# Binder design against a Brassica transposase-associated domain-containing protein

The target is a transposase-associated domain-containing protein from Brassica, or possibly one domain of it.

Target sequence: MSSGVYYRSWMDKPHLDPNTNLLTEEYVQGIGKFMRLVQQQPDAKSGMLRCPCSTCNNNKVIKEFDVWTHLYMKGFSRNYKVWYLHGEISF

Starting binder: SDEDAAREIIREILEGLKRGAEEEGNTVLLRIFERRSMDELVEEFFANVMRKAEGRSIREFREAGSLSKLLSEGFTDFRIAISREARELIAAQ

The predicted pose of the binder on its target:
Amino acid sequence: MSSGVYYRSWMDKPHLDPNTNLLTEEYVQGIGKFMRLVQQQPDAKSGMLRCPCSTCNNNKVIKEFDVWTHLYMKGFSRNYKVWYLHGEISF
Amino acid sequence: SDEDAAREIIREILEGLKRGAEEEGNTVLLRIFERRSMDELVEEFFANVMRKAEGRSIREFREAGSLSKLLSEGFTDFRIAISREARELIAAQ
Repeated sequence: MSSGVYYRSWMDKPHLDPNTNLLTEEYVQGIGKFMRLVQQQPDAKSGMLRCPCSTCNNNKVIKEFDVWTHLYMKGFSRNYKVWYLHGEISF
Repeated sequence: SDEDAAREIIREILEGLKRGAEEEGNTVLLRIFERRSMDELVEEFFANVMRKAEGRSIREFREAGSLSKLLSEGFTDFRIAISREARELIAAQ
């Protein structure tokens, strides 16, 4: 269930508010959605997950809470809108 | 206690944010860390988490496998407070 352009449109926007240099409310909520998906996966108890931030680019497995800080600072990898590397199913 | 364990997780998150702000040169966030002690920030974050818990204990969320969700929701409220503080600092210039 993905339409690309409208699906998770918040991921196309800057993650930081230019006036405060802090995460936008929309981006914070979006990170929350990602973390909820991850927590529902069968291997959630490991405490480790593949980091989708723009620097790690799904190439590193790190502590879950380090993924939080990476996403706050660097945002999600570009074009990673369907999270199938983290268990999300899409067509 | 489960609450103390949650506080340690929150501290790790906040320390990671501080390190990231240092690496990226995020001076607004760094000024907030300079104005607020880490202990104060941990307790404020924790207070937001407990508000979202709505009377349930940290243990209940951990056993249900929903602790990460709770922490994410509490962080939303904490971020709003930090953003308001940042805007006040900018306006005072």

All structures and binding effects described here are computed predictions, and none has been measured.

## The binder's helices 1 and 5

What does A86I, in helix 5, do to the starting binder?

It is predicted to bind worse, so the start remains the running best. Isoleucine adds branched, nonpolar bulk, but neither version can be placed reliably on the target, and contacts cannot explain the difference.

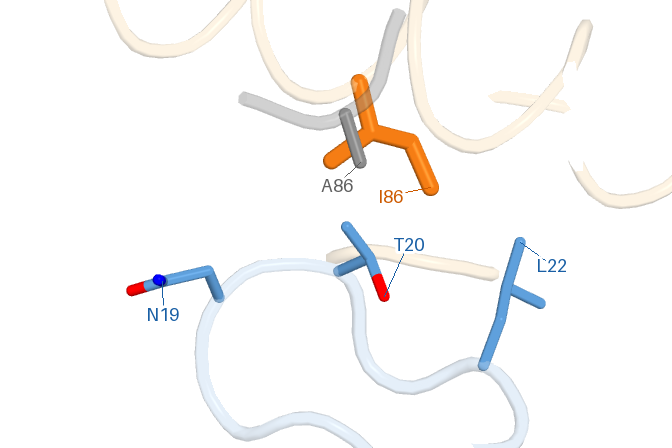
A86I with target Asn19, Thr20 and Leu22, showing the old side chain in gray, the new one in orange and target residues in blue. In every panel, a dashed line is a polar contact in that particular model; the text counts only contacts that most of the models share.

How does a design with G20K in helix 1 and F75R in helix 5 compare?

The predicted effect is negative, and the start is kept. Both swaps add positive charge and one removes an aromatic ring, but with no dependable model of either complex, the cause stays open.

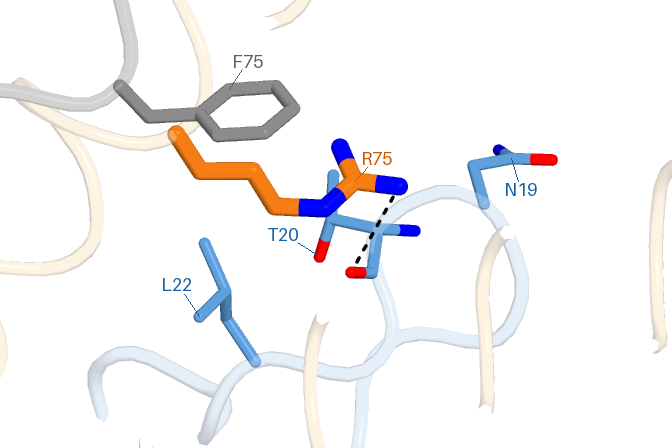
F75R with target Asn19, Thr20 and Leu22, with the old binder laid onto the new pose.

What follows from L17F in helix 1 together with K69E in helix 5?

This design is predicted to bind better and becomes the running best. The binder now has a well-defined position, with its Phe17 against target Thr69, Tyr72 and Met73 and its Glu69 against target Gln39. A phenyl ring plausibly suits the largely nonpolar patch around the tyrosine, though either swap could supply the gain.

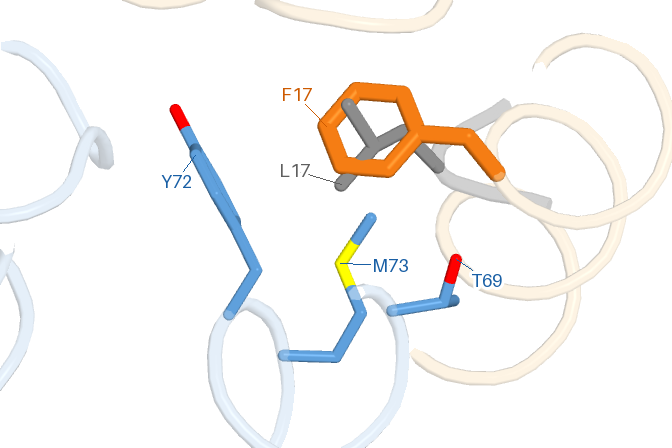
L17F with target Thr69, Tyr72 and Met73.

What if helix 1 takes E12Y and F17Y while helix 5 takes E69D?

The swaps are predicted to diminish binding sharply and are dropped. Binder Glu12 only grazes target Lys63, whereas Phe17 and Glu69 make firmer contacts, and the variant has no reliable placement. Burying a hydroxyl at position 17 or shortening the side chain at 69 may be costly.

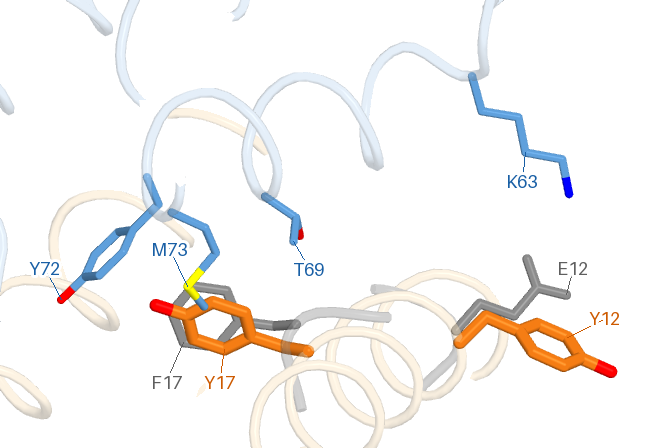
F17Y and E12Y with target Lys63, Thr69, Tyr72 and Met73, with the variant laid onto the earlier design's pose.

## Helix 2 alongside helices 1 and 5

How do I13F in helix 1 and L29H in helix 2 affect the design?

It is predicted to bind far worse than the running best. Beforehand, binder Ile13 rests on target Phe65, and binder Leu29 lies among target Leu22, Tyr72 and Met73. Afterward, the arrangement is uncertain. The phenyl ring may crowd the first site, or histidine may be too polar for the second.

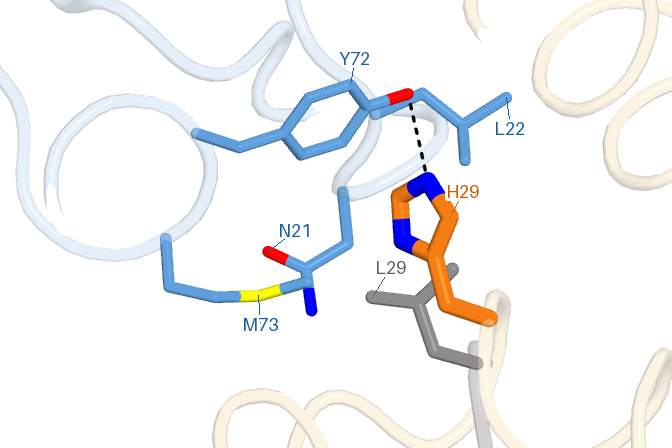
L29H with target Asn21, Leu22, Tyr72 and Met73.

What comes of T76S, R79E and R87K, all in helix 5?

Predicted binding is about the same, and the swaps are not kept. Binder position 79 trades target Trp68 for Val28 while retaining Tyr72. Binder Ser76 brushes target Val28, where threonine has no steady partner, and Lys87 meets target Thr20 more fully than arginine does. The tolerated charge reversal suggests that position 79 does not depend on a positive charge.

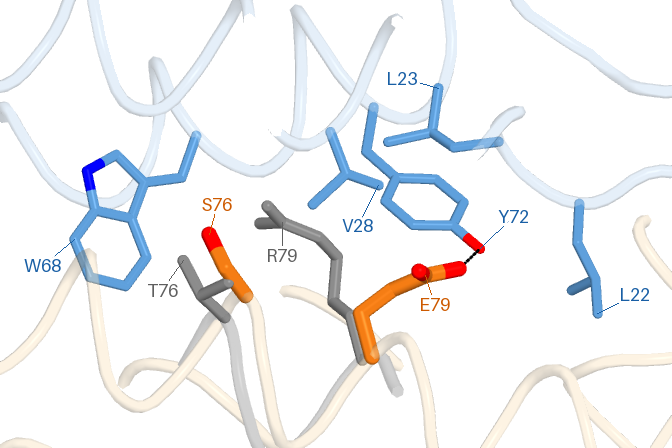
R79E and T76S with target Leu22, Leu23, Val28, Trp68 and Tyr72.

And if R79E comes with G20S in helix 1 and L29M in helix 2?

The predicted effect is strongly negative, leaving the running best in place. No clear binding mode remains. Since R79E is tolerated in the previous design, suspicion falls on its companions. Serine adds bulk where binder Gly20 skims target Thr69 and Met73, and methionine may fit poorly where binder Leu29 meets target Leu22, Tyr72 and Met73.

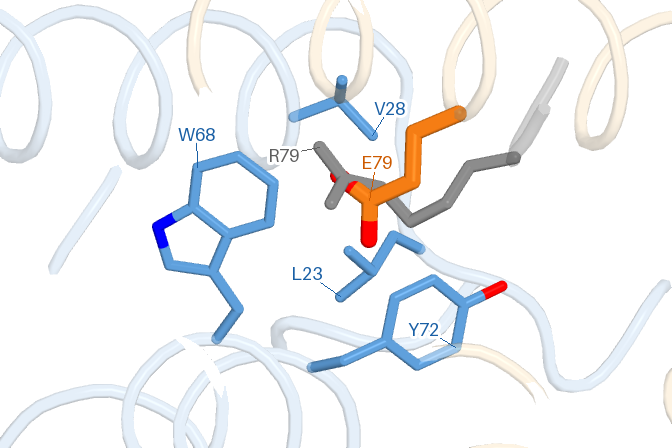
R79E with target Leu23, Val28, Trp68 and Tyr72.

What does V28L in helix 2 do alone?

It is predicted to diminish binding greatly, so valine stays. Binder Val28 leans on target Asn21, while the leucine version cannot be positioned with confidence. The longer branched side chain may fit badly against this target loop.

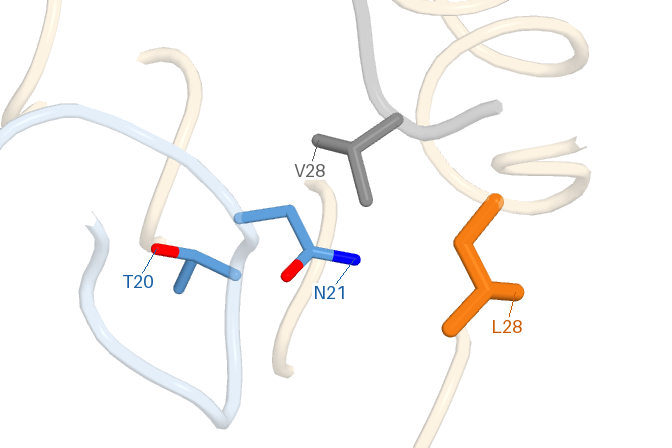
V28L with target Thr20 and Asn21.

What does R79L in helix 5 do alone?

It is predicted to boost binding greatly and joins the running best. Leucine touches the same target residues as arginine, Trp68 and Tyr72, but probably covers their rings without the cost of partly burying a flexible, charged group. Elsewhere, binder Ala21 gains target Met73, binder Val28 gains target Leu22, and the backbone of binder Ser68 hydrogen-bonds to target Gln39. Binder Asn26 loses its packing against target Asn21.

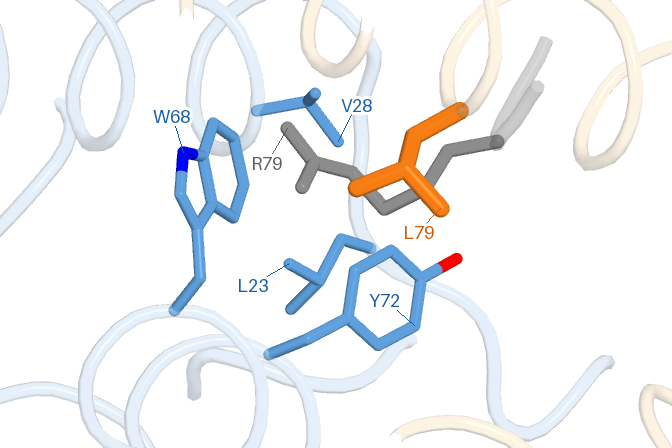
R79L with target Leu23, Val28, Trp68 and Tyr72.

How does the design fare with V28E and L29V in helix 2 and S83H in helix 5?

The predicted effect is positive, and all three swaps carry forward. Binder His83 keeps serine's hydrogen bond to target Tyr72 and adds packing against that ring and Leu22. Binder Glu28 still touches target Leu22, while the smaller Val29 gives up target Leu22 and Met73, retaining Tyr72. Binder Asn26 and Ser68 gain hydrogen bonds to target Asn21 and Gln39, although some other contacts lapse, including binder Leu79 with target Tyr72. Histidine's dual role may explain the gain, but no design isolates it.

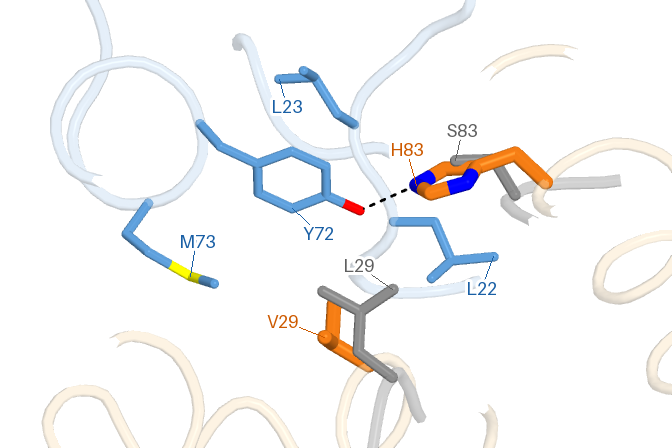
L29V and S83H with target Leu22, Leu23, Tyr72 and Met73.

## Helix 1, the adjoining loop and helix 5

What is the effect of I13V and G20Y, both in helix 1?

The pair is predicted to bind far worse and is set aside. Binder Val13 still reaches target Phe65. Binder Tyr20 presses on target Thr69, His70 and Met73, a surface glycine hardly meets, while binder Ala21 loses target Met73. The large ring may prop the helix away, or valine may fill its site less well.

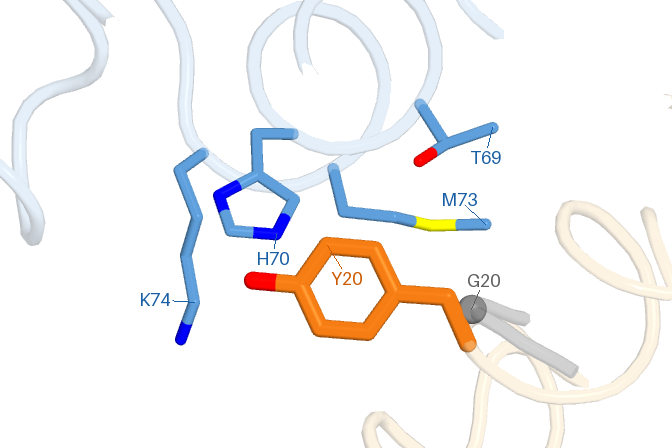
G20Y with target Thr69, His70, Met73 and Lys74.

What about I13Y in helix 1 with N26L in the following loop?

These swaps are predicted to diminish binding substantially, and neither is kept. Binder Tyr13 stays against target Phe65. Binder Leu26 turns to target Tyr72 and Met73, giving up asparagine's hydrogen bonds to the backbone and side chain of target Asn21. Helix 5 contacts also rearrange. Losing the loop's polar anchor is a plausible cause, as is extra bulk at position 13.

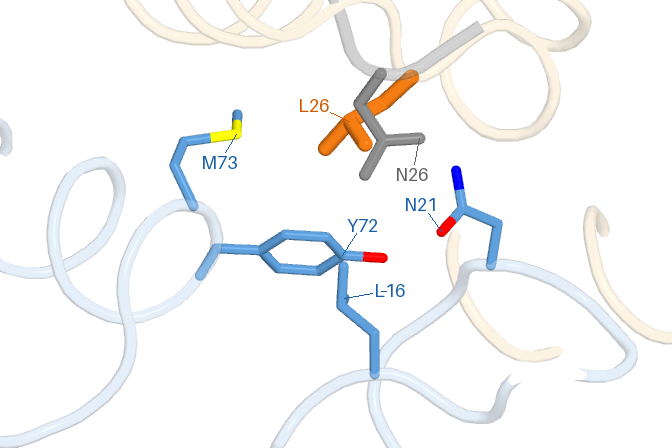
N26L with target Leu16, Asn21, Tyr72 and Met73.

How does N26D in the loop combine with L79P and H83L in helix 5?

The predicted effect is large and negative, so the running best stands. The variant has no trustworthy placement. Proline probably distorts the helix where binder Leu79 meets target Trp68. Leucine cannot reproduce the hydrogen bond from binder His83 to target Tyr72, and aspartate's side chain cannot donate one to target Asn21.

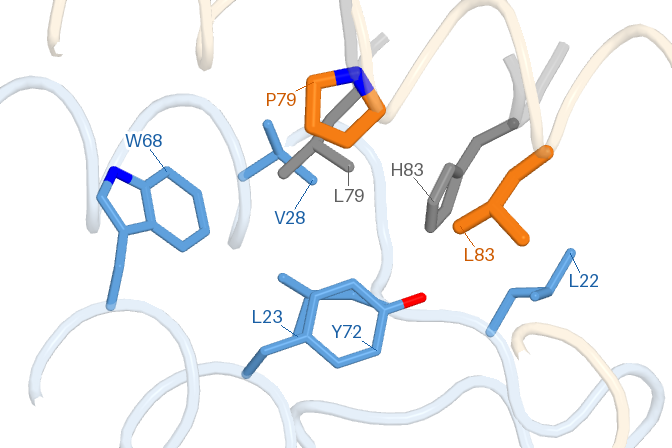
H83L and L79P with target Leu22, Leu23, Val28, Trp68 and Tyr72, with the variant laid onto the earlier design's pose.

What happens with A21V and E24W in helix 1 plus S68K in helix 5?

This design is predicted to bind much worse and is dropped. Binder Val21 loses alanine's contact with target Met73. Binder Trp24 reaches target Leu16, Tyr72 and Met73 but forfeits the salt bridge to target Lys74. Binder Lys68 replaces serine's hydrogen bonds to target Gln39 and Glu64 with a salt bridge to Glu64 and a hydrogen bond to the target's Ala44 backbone. The new contacts apparently do not repay the losses.

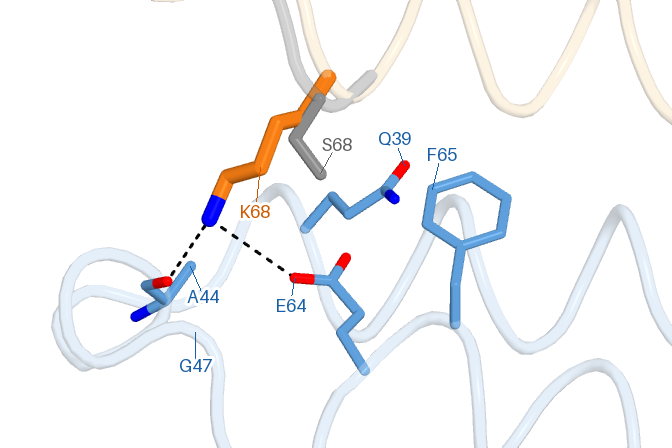
S68K with target Gln39, Ala44, Gly47, Glu64 and Phe65.

Where do E24L in helix 1 and R87V in helix 5 leave the design?

It is predicted to bind far worse than the running best. Binder Leu24 still lies against target Met73 and Lys74 but cannot form the salt bridge. Binder Val87 merely grazes target Thr20, whereas arginine contacts target Leu22 and hydrogen-bonds to the Leu23 backbone. Binder Asn26 also loses its hydrogen bonds. Together these losses suggest that the polar links matter.

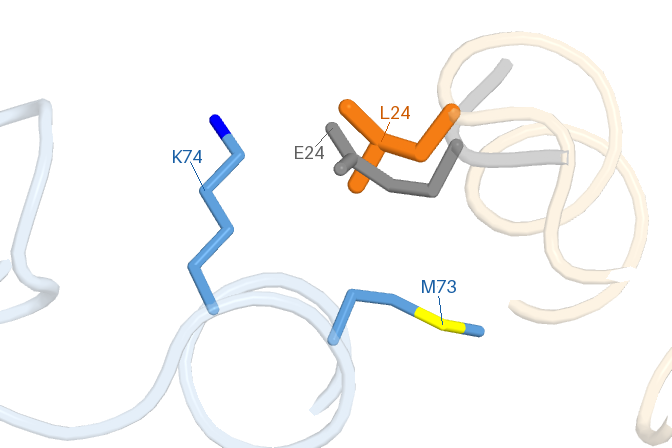
E24L with target Met73 and Lys74.

## Around target Gln39 and the Glu64–His70 stretch

What do S72R and L79F do in helix 5?

Their predicted effect is strongly negative, and both are discarded. Binder Ser72 only skims the target, while arginine bonds to target Gln39 and Glu64, and binder Ser68 loses its hydrogen bonds to that glutamine. Binder Phe79 contacts target Tyr72 in place of Trp68. Arginine may displace a useful neighbor, or the ring may fit less snugly than leucine.

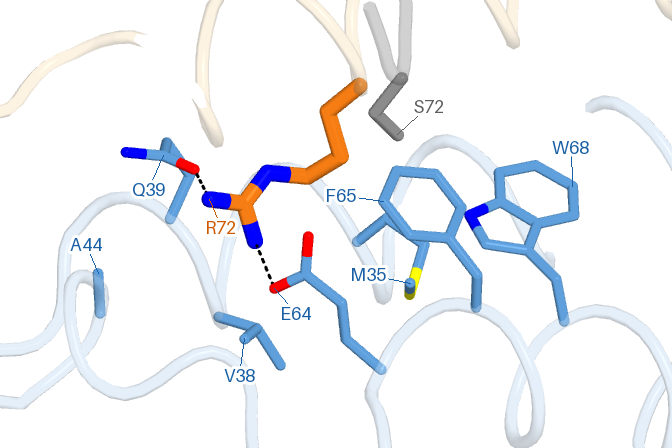
S72R with target residues including Gln39, Glu64, Phe65 and Trp68.

How does G16F in helix 1 compare?

Predicted binding is essentially unchanged, so glycine stays. A faint touch on target Thr69 grows into contact with target Asp66, Thr69 and His70. However, binder Glu24 loses packing against target Lys74, and binder Ser68 loses hydrogen bonds to target Gln39 and Glu64. Gains and losses may cancel.

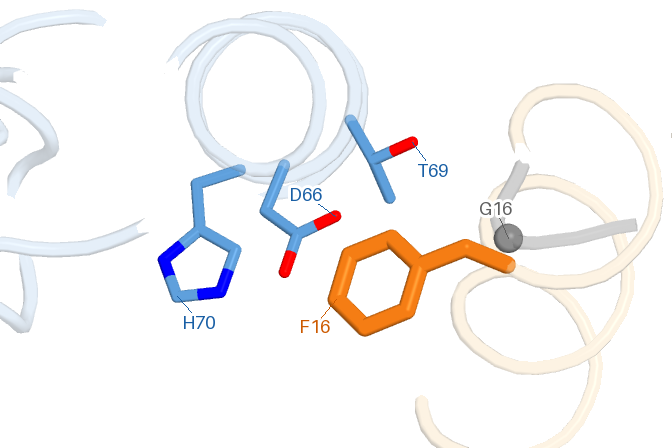
G16F with target Asp66, Thr69 and His70.

What is the result of E69T in helix 5?

The predicted effect is roughly neutral, and glutamate is retained. Binder Glu69 rests against target Gln39, which threonine scarcely reaches, suggesting that this contact contributes little.

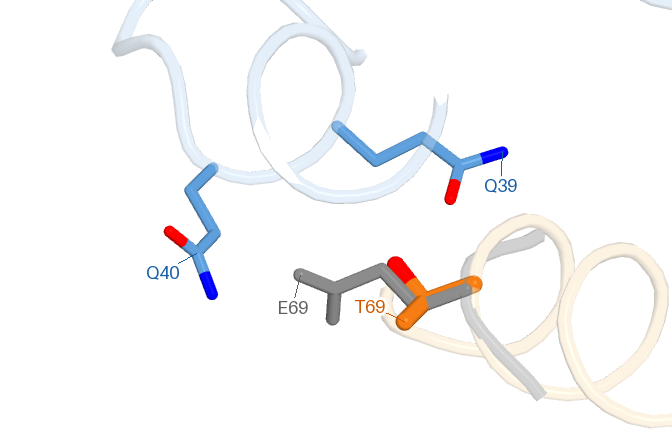
E69T with target Gln39 and Gln40.

## The whole interface

The best design carries L17F, V28E, L29V, K69E, R79L and S83H. It is predicted to bind far better than the start, with a confidently modelled interface.

Its sequence: SDEDAAREIIREILEGFKRGAEEEGNTEVLRIFERRSMDELVEEFFANVMRKAEGRSIREFREAGSLSELLSEGFTDFLIAIHREARELIAAQ

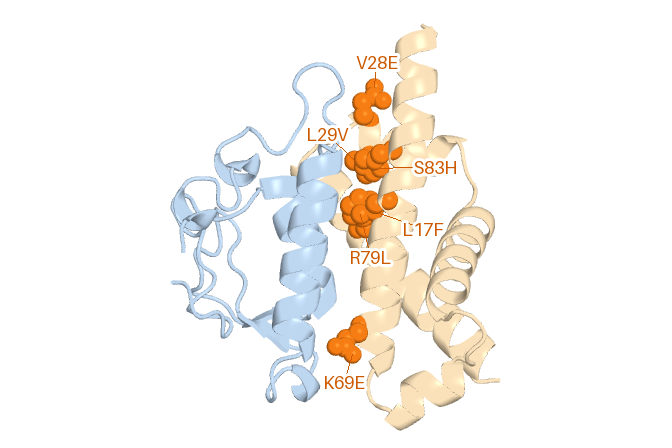
The final complex, with the target in pale blue, the binder in pale orange and side chains that differ from the start as orange spheres.

The predictions favor a closely fitted nonpolar core over target Phe65, Trp68, Tyr72 and Met73. The binder supplies aliphatic Ile13, Val29, Leu71 and Leu79, aromatic Phe17 and Phe75, and small Ala21. Leucine at 79 has the clearest support, since the other retained swaps come in groups. Binder His83 adds a ring that both packs against and hydrogen-bonds to target Tyr72.

Around that core, the predictions favor polar partners: binder Glu24 for target Lys74, Asn26 for target Asn21, Ser68 for target Gln39 and Glu64, and Arg87 for the target's Leu23 backbone. Binder Glu73 and Arg84 form modelled salt bridges with target Arg36 and Glu25, though no swap tests them.

Binder positions 16 and 69 appear to allow some variation. The predictions disfavor leucine at 28 and, less certainly because the swaps are combined, aromatic rings at 13, added bulk at 20, proline or phenylalanine at 79, and nonpolar replacements at 24, 26 or 87.